Side-chain swaps in a minibinder against a SEC-C domain protein

The target is a SEC-C domain-containing protein from a Desulfobulbaceae bacterium.

Target sequence: MVKIGRNEQCPCGSGLKYKKCCLQKHLANKGAPLQPQKISIKDEVAKLQQAAANHEETFKVIGVFIFFSTKEGDAWLLELTDMDAVIVARAGETIEVEINESPETIEVNWSHQFLVKSRVFTTTAYADKTVETYSNYPSASISATIKKLQSRFSSELLDQIHVDPTK

Starting binder: GLNSRLFYRILRTASYLRRYLKENGIKISKDIEKLFDFLERFDEDSSFEEIFKYFLSLTKKLRQELKKRGIPRRIYSYVEIYFLQYL

In silico complex, binder last:
Amino acid sequence: MVKIGRNEQCPCGSGLKYKKCCLQKHLANKGAPLQPQKISIKDEVAKLQQAAANHEETFKVIGVFIFFSTKEGDAWLLELTDMDAVIVARAGETIEVEINESPETIEVNWSHQFLVKSRVFTTTAYADKTVETYSNYPSASISATIKKLQSRFSSELLDQIHVDPTK
Amino acid sequence: GLNSRLFYRILRTASYLRRYLKENGIKISKDIEKLFDFLERFDEDSSFEEIFKYFLSLTKKLRQELKKRGIPRRIYSYVEIYFLQYL
């Protein structure tokens, strides 16, 4: 696939620089829901809730998000840059979560801070500071995912992404 | 190509984020305002890694600021989700 700078010849064969030909077309799409998204977080949460209703153990990573369910029917969505969490199922029962998607953004209303230490998953609720701990959650997989995310970035990028699995 | 599409998506997402903050009455620090302002100075000749690093810094600092103020609702971009899958 050809990479095109703004001042390079346009690949459409018009004889114009990319800036004057195809750039204007790209900018013209700026204000509309312009590109189909390949990933819907709401769709993934729905799949996760179904897995929890079936008491299936699942674990999926998408970007900075972890989607996991347990055999006990619990399911959570986690965010690894700030260690945020929201429960989406408990004991096989779906819990509605506020997730708003637009063509460009995903908005989540997080309910907990989480921490993984010594194979224990701990949550602290934002609303009332209630602390809960779980020994049956995939803490090792969560920790491994956090470490993998950290190893993929240069040290400069890591300074810009606050992922601290040891808090 | 893919880099050009992501570049325009970053600019469009930044515009949506500023609008969201204004429409919800969410004031941001001078430091974050400066990050938004400077982002508009990138062009397609900038390396993708350069603008992406800058954008991640902006979005992360914004989310941390909102978190400190007790605002649990956070906004993420598809650029972050799409690109980070491939790192």

Every structure and binding effect described here is a computer prediction, and none has been measured.

Trial 1. What do the binder swaps Y20H and K67T do? Tyr20, in helix 1, hydrogen-bonds to target Glu107. Lys67, in helix 3, forms a salt bridge with target Asp84 and hydrogen bonds to Gln113, Tyr126 and the Asp82 backbone. Prediction: the variant ranks lower than the start, which remains the incumbent, or best design so far. No reliable pose emerges. Threonine is probably unable to replace lysine's reach and charge, though either swap could be responsible.

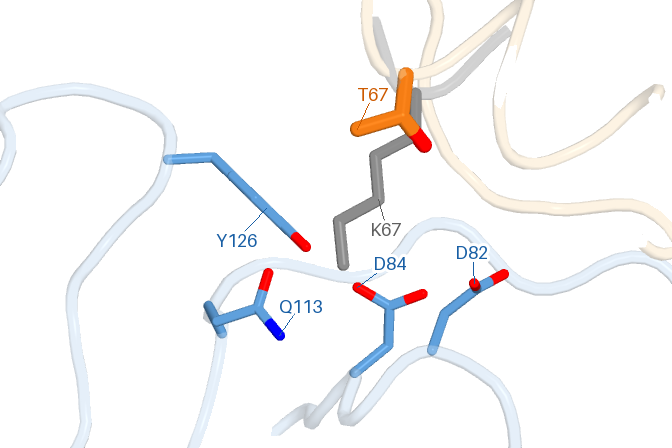
K67T beside target Asp82, Asp84, Gln113 and Tyr126, with the old side chain gray, the new one orange and target residues blue. Throughout, dashed lines are the polar contacts of just the one model drawn; the discussion ignores those that don't recur across predictions.

Trial 2. How about K67R, R73P and L84I? Lys67 pairs with target Asp84, Arg73 in the binder's strand pairs with target Glu98 and Glu107, and Leu84 in helix 4 touches target Phe153. Prediction: this ranks lower and cannot be placed with confidence. Proline removes a charge and suits strands poorly, making it a plausible but unproven cause.

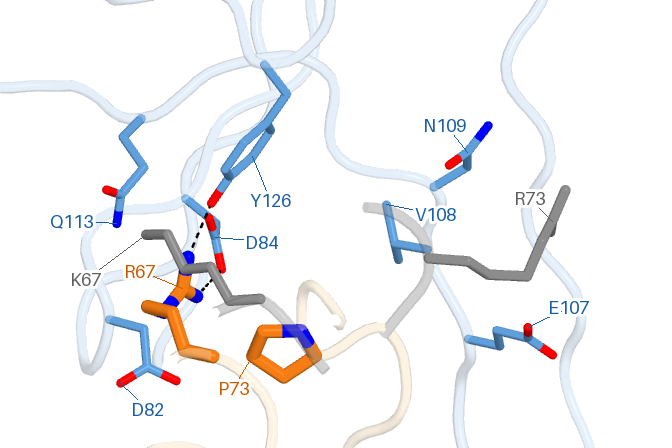
K67R and R73P near target Asp82, Asp84, Glu107 and Asn109.

Trial 3. What comes of P72K and Y78K? Pro72, in the loop before the strand, shares a backbone hydrogen bond with target Trp110. Tyr78, in helix 4, hydrogen-bonds to target Gln37 and Glu101 and lies along Pro103 to Ile106. Prediction: the pair ranks higher and becomes the incumbent. In a shifted pose, Lys72 keeps the backbone bond and reaches target Tyr126. Lys78 forms a salt bridge with target Glu101 and bonds to the Ile39 and Ser102 backbones. Positive charge seems to suit this acidic stretch, although either lysine may supply the gain.

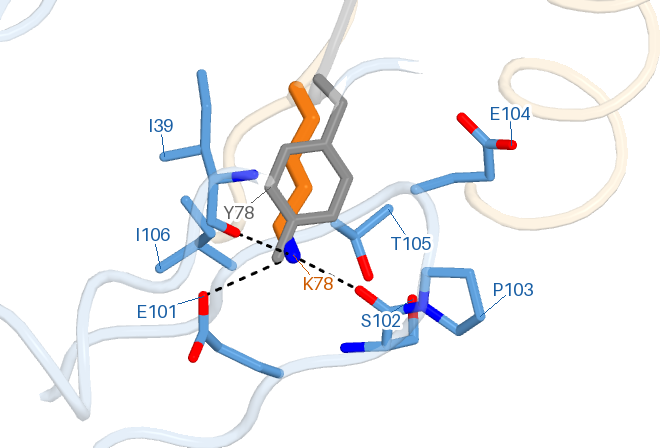
Y78K among target Ile39, Glu101, Ser102 and Glu104.

Trial 4. Where do R5Q, R73K and R74L lead? Arg5, in helix 1, has no lasting target contact. In the strand, Arg73 pairs with target Glu98 and Glu107, and Arg74 with target Asp84. Prediction: the design ranks higher, and all three swaps are kept. The pose moves, and Gln5 stays free. Lys73 retains the bridge to target Glu98, while Leu74 keeps the backbone bond to target Val108 and contact with Trp110. Leucine may suit that aromatic neighbor, but with salt bridges lost, the contacts do not readily explain the gain.

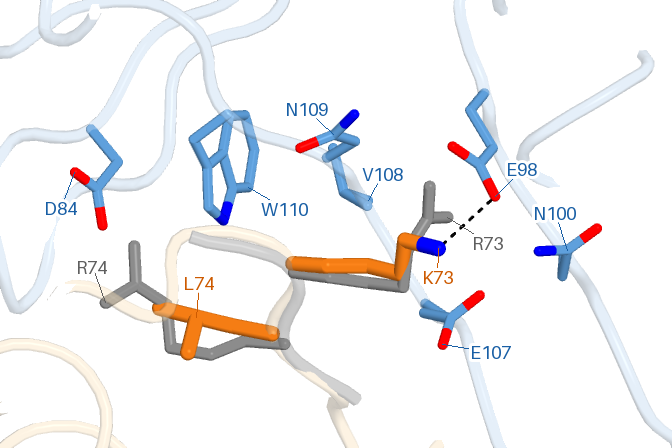
R74L and R73K beside target Asp84, Glu98, Glu107 and Trp110.

Trial 5. What follows from S47L, E50D and K73E? Ser47, in a loop, and Glu50, in helix 3, lack stable target partners, while Lys73 pairs with target Glu98. Prediction: the result ranks far lower. Leu47 meets target Arg6, Lys19 and Leu23, and Asp50 pairs with that arginine, but Glu73 loses the salt bridge. Putting an acid near target Glu98 and Glu107 probably outweighs the additions.

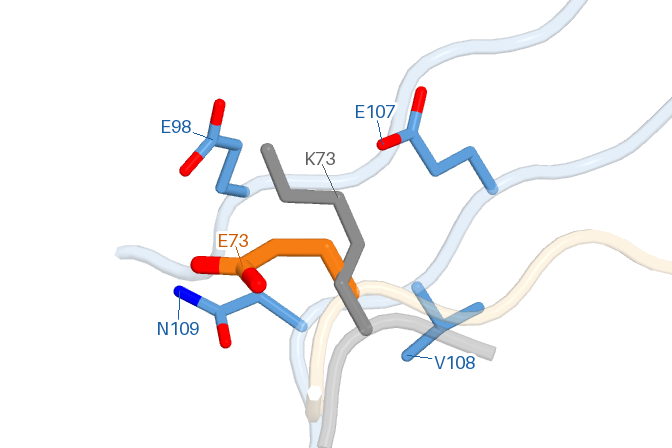
K73E with target Glu98, Glu107, Val108 and Asn109.

Trial 6. How does the binder take L6E, L56N and K67M? Leu6, in helix 1, touches target Leu34. Leu56, in helix 3, rests against target Phe153 and Leu157, and Lys67 pairs with target Asp84. Prediction: it ranks far lower, with no dependable pose. Two greasy side chains turn polar and a charged one turns greasy, so each may be mismatched to its surroundings.

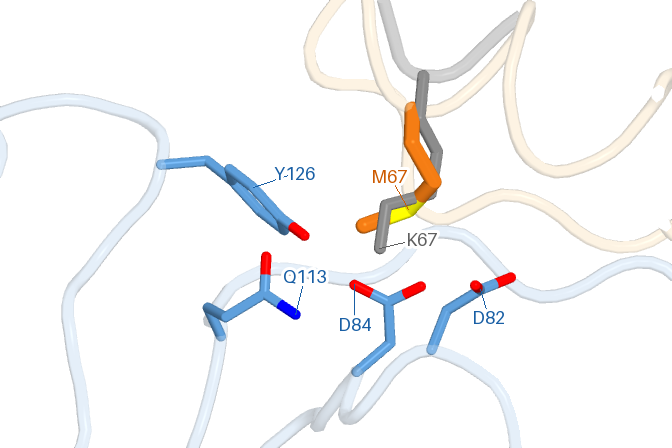
K67M beside target Asp82, Asp84, Gln113 and Tyr126.

Trial 7. What about R12S, Y54E and K78M? Arg12, in helix 1, pairs with target Glu104. Tyr54, in helix 3, grazes target Ile161 and Val163, and Lys78 pairs with target Glu101. Prediction: this ranks lower than the incumbent. The binder shifts, Ser12 touches target Leu27, and Glu54 has no stable partner. Met78 keeps the backbone bond to target Glu104, but both salt bridges vanish, which likely costs the design along this acidic stretch.

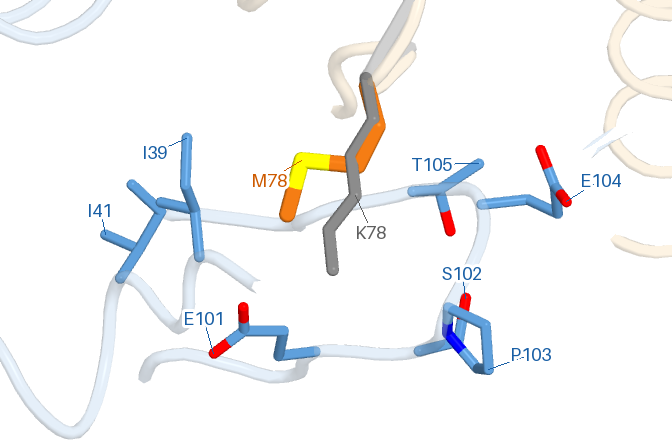
K78M near target Ile39, Glu101, Ser102 and Glu104.

Trial 8. What is the effect of K53E, K72P and L84Y? Lys53, in helix 3, touches target Glu156 and Leu157. Lys72 meets target Tyr126, and Leu84 sits against target Leu149 and Phe153. Prediction: together they rank far lower. In the altered pose, Glu53 loses its contacts, Pro72 keeps only the backbone bond, and Tyr84 trades target Leu149 for Gly63 and Val64. The lost lysine contacts may matter, as may tyrosine's bulk.

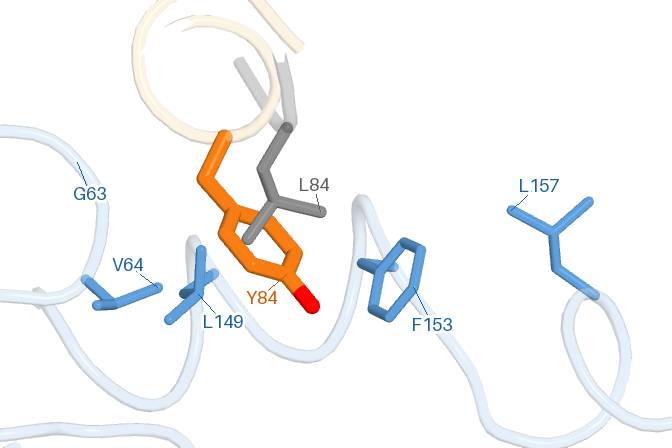
L84Y among target Gly63, Val64, Leu149 and Phe153.

Trial 9. How do Y20D and K73R compare with the incumbent? Tyr20 lies against target Glu107 and hydrogen-bonds to it, while Lys73 pairs with target Glu98. Prediction: the variant ranks lower. Arg73 bridges both target glutamates, while Asp20 bonds to target Thr105 instead. Since arginine preserves its position's contacts, replacing tyrosine with an acid near an acidic surface looks the likelier cost.

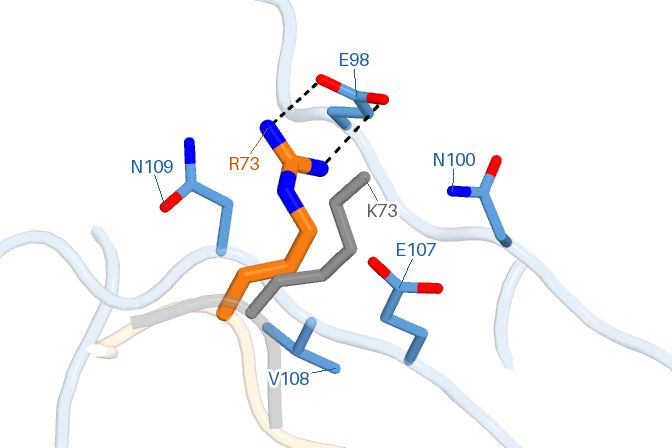
K73R with target Glu98, Asn100, Glu107 and Asn109.

Trial 10. What happens with L2Y and K72P? Leu2, in helix 1, has no regular target partner, and Lys72 touches target Tyr126. Prediction: the design ranks far lower. The pose changes, and Tyr2 gains contacts with target Gln24, Leu27 and Ala32 to Leu34, while Pro72 loses target Tyr126. Both returns to proline accompany large drops, which suggests that Lys72 matters, although neither tests it alone.

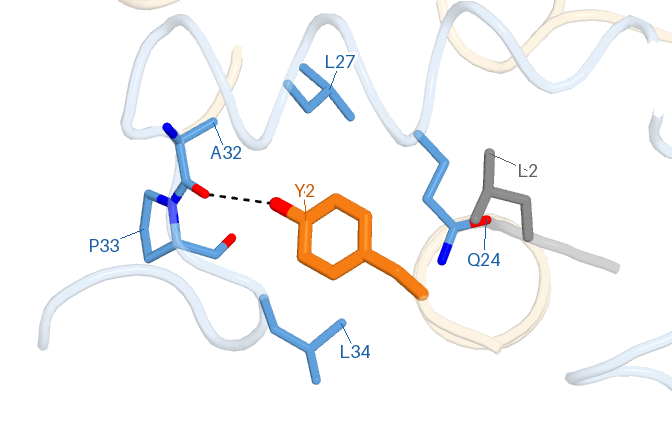
L2Y beside target Gln24, Leu27, Ala32, Pro33 and Leu34.

Trial 11. Where do K72Q and K73E land? The binder's neighboring lysines contact target Tyr126 and Glu98, respectively. Prediction: this pair ranks far lower. Despite a shift, Gln72 preserves the contacts with target Trp110 and Tyr126. Glu73 bonds to target Asn100 but sits close to Glu98 and Glu107. Charge repulsion is the likely problem, consistent with trial 5.

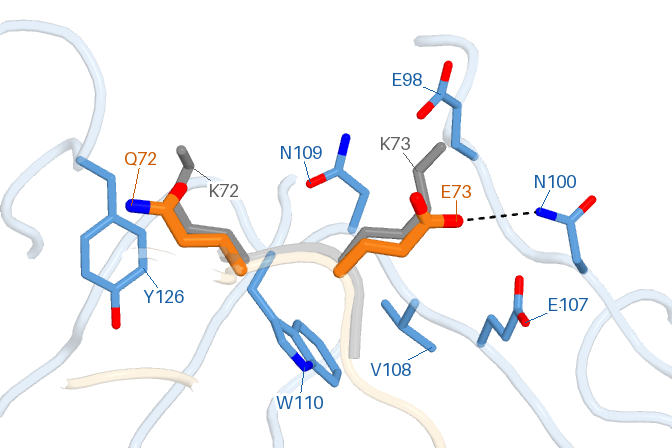
K73E and K72Q near target Glu98, Glu107, Trp110 and Tyr126.

Trial 12. What do Y16V and S57A change? Tyr16, in helix 1, touches target Glu104, and Ser57, in helix 3, brushes target Leu158 and Ile161. Prediction: the variant ranks higher and takes over as incumbent. Val16 keeps its contact, Ala57 settles against target Leu157 and Leu158, and binder Lys60 gains a bond to the target's Phe153 backbone. Alanine plausibly helps by favoring a helix and offering the leucines a nonpolar surface, though valine may contribute.

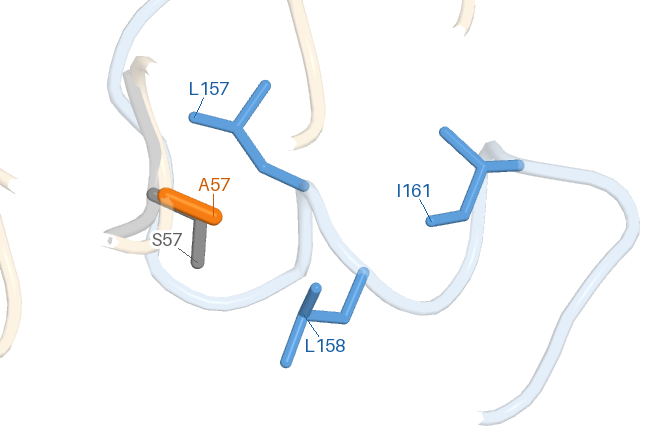
S57A with target Leu157, Leu158 and Ile161.

Trial 13. How do Y20M and E50R fare? Tyr20 hydrogen-bonds to target Glu107, and Glu50 now touches target His162. Prediction: they rank far lower. Met20 meets target Thr105 instead, Arg50 finds no lasting partner, and helix 3 loses contacts with target Phe153, Leu157 and Leu158. Both the missing tyrosine hydroxyl and the loosened helix could contribute.

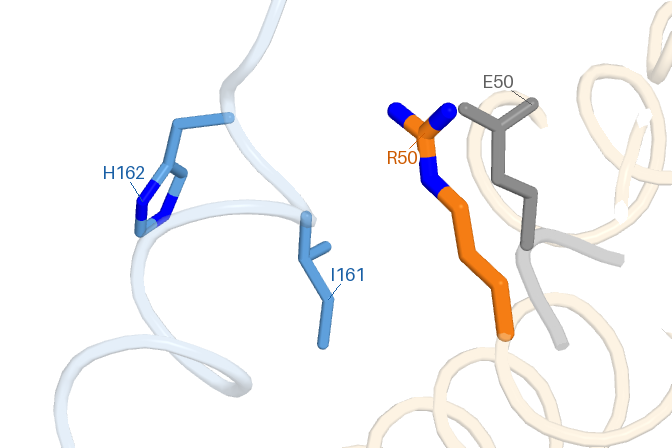
E50R near target Ile161 and His162.

Trial 14. What results from F38T and E49S? Phe38, in helix 2, rests on target Val163 and Pro165, while Glu49, in helix 3, has no consistent target contact. Prediction: the design ranks lower. The binder repositions, and neither new residue engages the target. Threonine is probably too small to cover the hydrophobic patch that phenylalanine reaches.

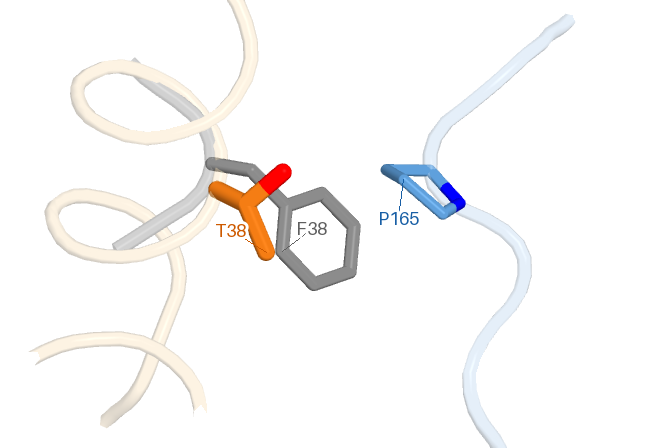
F38T beside target Pro165.

Trial 15. What about K53N, K60Y and Y82F? Lys53 contacts target Leu157 and Gln160, and Lys60, also in helix 3, bonds to the target's Phe153 backbone. Tyr82, in helix 4, touches target Pro36, Ile39 and Ile62 and bonds to the Ile39 backbone. Prediction: the variant ranks about level, so the incumbent stays. In a shifted pose, Asn53 bonds to target Arg152, Tyr60 meets target Thr81 and Phe153, and Phe82 keeps target Pro36 and Ile39 without the hydrogen bond. Gains and losses may cancel.

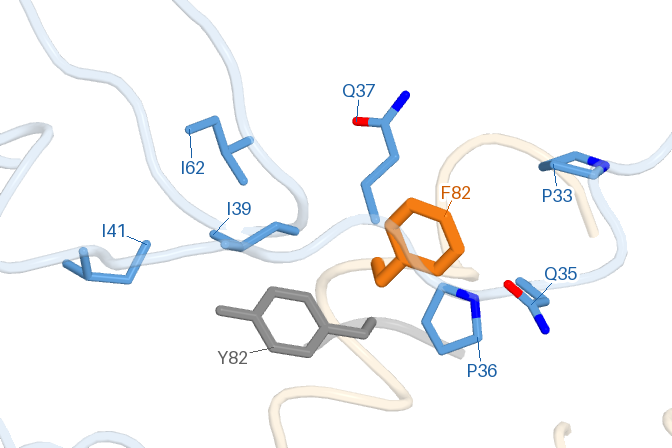
Y82F among target Pro33, Pro36, Ile39 and Ile62.

Trial 16. What do N24R, K61R and Y82W bring? Asn24, in helix 1, has no stable target partner. Lys61, in helix 3, touches target Leu158, and Tyr82 sits against target Pro36, Ile39 and Ile62. Prediction: the trio ranks higher and is carried forward. Arg24 forms a salt bridge with target Glu107, while Arg61 only skims the target. Trp82 contacts target Leu27, Pro36 and Ile39 and bonds to the Pro33 backbone. The added charge pair and the broader ring on a nonpolar patch are both plausible contributors.

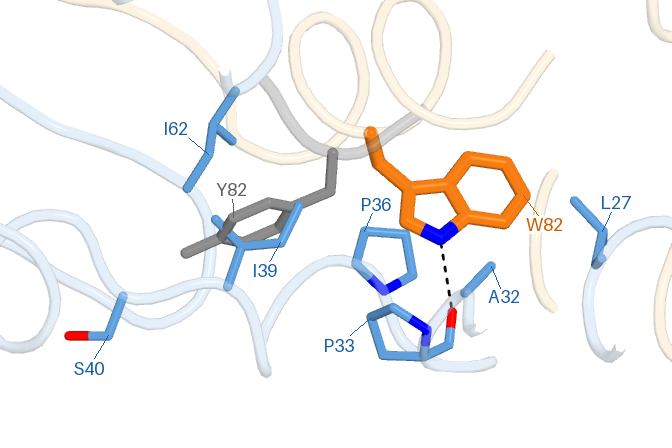
Y82W with target Leu27, Pro33, Pro36 and Ile39.

Trial 17. How do I81V and F83W play out in helix 4? Ile81 nestles against target Ile62 and Phe65, while Phe83 just reaches target Arg152. Prediction: this version ranks lower. The pose shifts, and Val81 loses target Ile62 but gains a backbone bond to Gly63. Trp83 makes no lasting contact. Trimming isoleucine may weaken the hydrophobic fit, and contacts lost elsewhere could add to the cost.

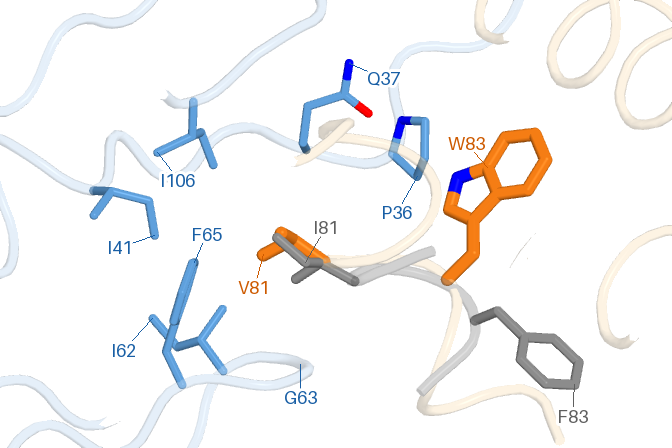
I81V and F83W with target Ile62, Gly63 and Phe65.

Trial 18. What happens with N3E and K78E? Asn3, in helix 1, lightly touches target Lys20. Lys78 contacts target Gln37, Glu104 and Ile106 and bonds to the Ile39 and Ser102 backbones. Prediction: the pair ranks lower. In the shifted pose, Glu3 has no stable partner, and Glu78 retains only its backbone bond to target Glu104. Glutamate cannot donate lysine's hydrogen bonds, which likely contributes to the drop.

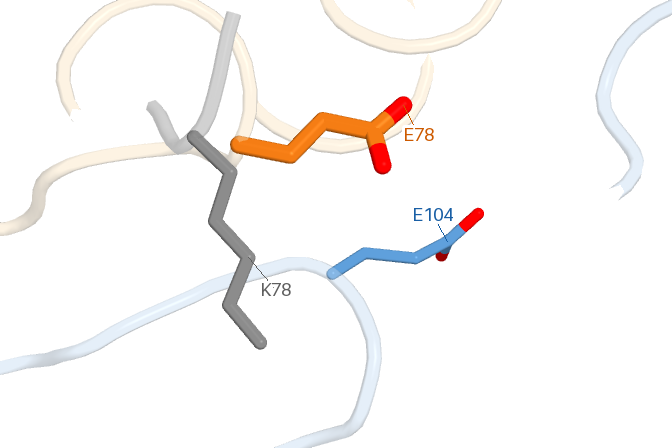
K78E beside target Glu104.

The best design overall comes from trial 16. It ranks far higher than the start, has a confidently predicted interface, and carries R5Q, Y16V, N24R, S57A, K61R, P72K, R73K, R74L, Y78K and Y82W.

Final binder: GLNSQLFYRILRTASVLRRYLKERGIKISKDIEKLFDFLERFDEDSSFEEIFKYFLALTKRLRQELKKRGIKKLIYSKVEIWFLQYL

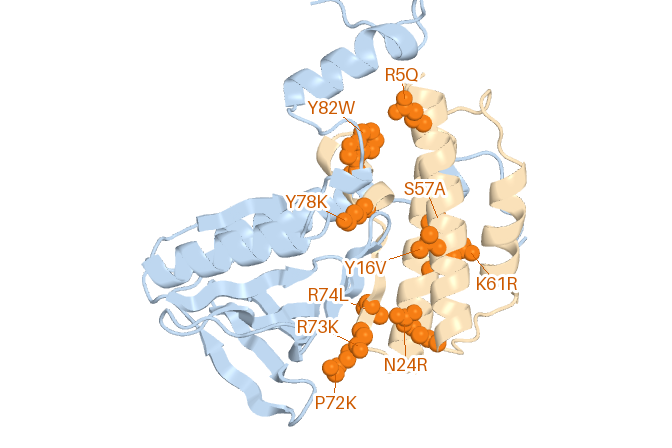
The final complex, with the target pale blue, the binder pale orange and side chains that differ from the start as orange spheres.

The predictions favor a binder whose residues 72, 74, 76 and 78 form backbone hydrogen bonds with target Trp110, Val108, Ile106 and Glu104. Around that pairing, they favor positive side chains facing target acids: Lys67 for Asp84, Lys73 for Glu98 and Arg24 for Glu107. Binder Tyr20 also bonds to that last glutamate, Lys72 reaches target Tyr126, and Lys78 donates hydrogen bonds to the target backbone. Not every salt bridge appears necessary, since leucine serves at 74.

Elsewhere they favor nonpolar binder surfaces: Phe38 against target Val163 and Pro165, a small Ala57 against target Leu157 and Leu158, Ile81 against target Ile62 and Phe65, and a broad ring at 82 against target Pro36 and Ile39.

They disfavor acids at binder positions 73 and 78, proline at 72 or 73, and replacing Tyr20 or Lys67. Because every trial combines swaps, these preferences remain inferences, best supported where they recur.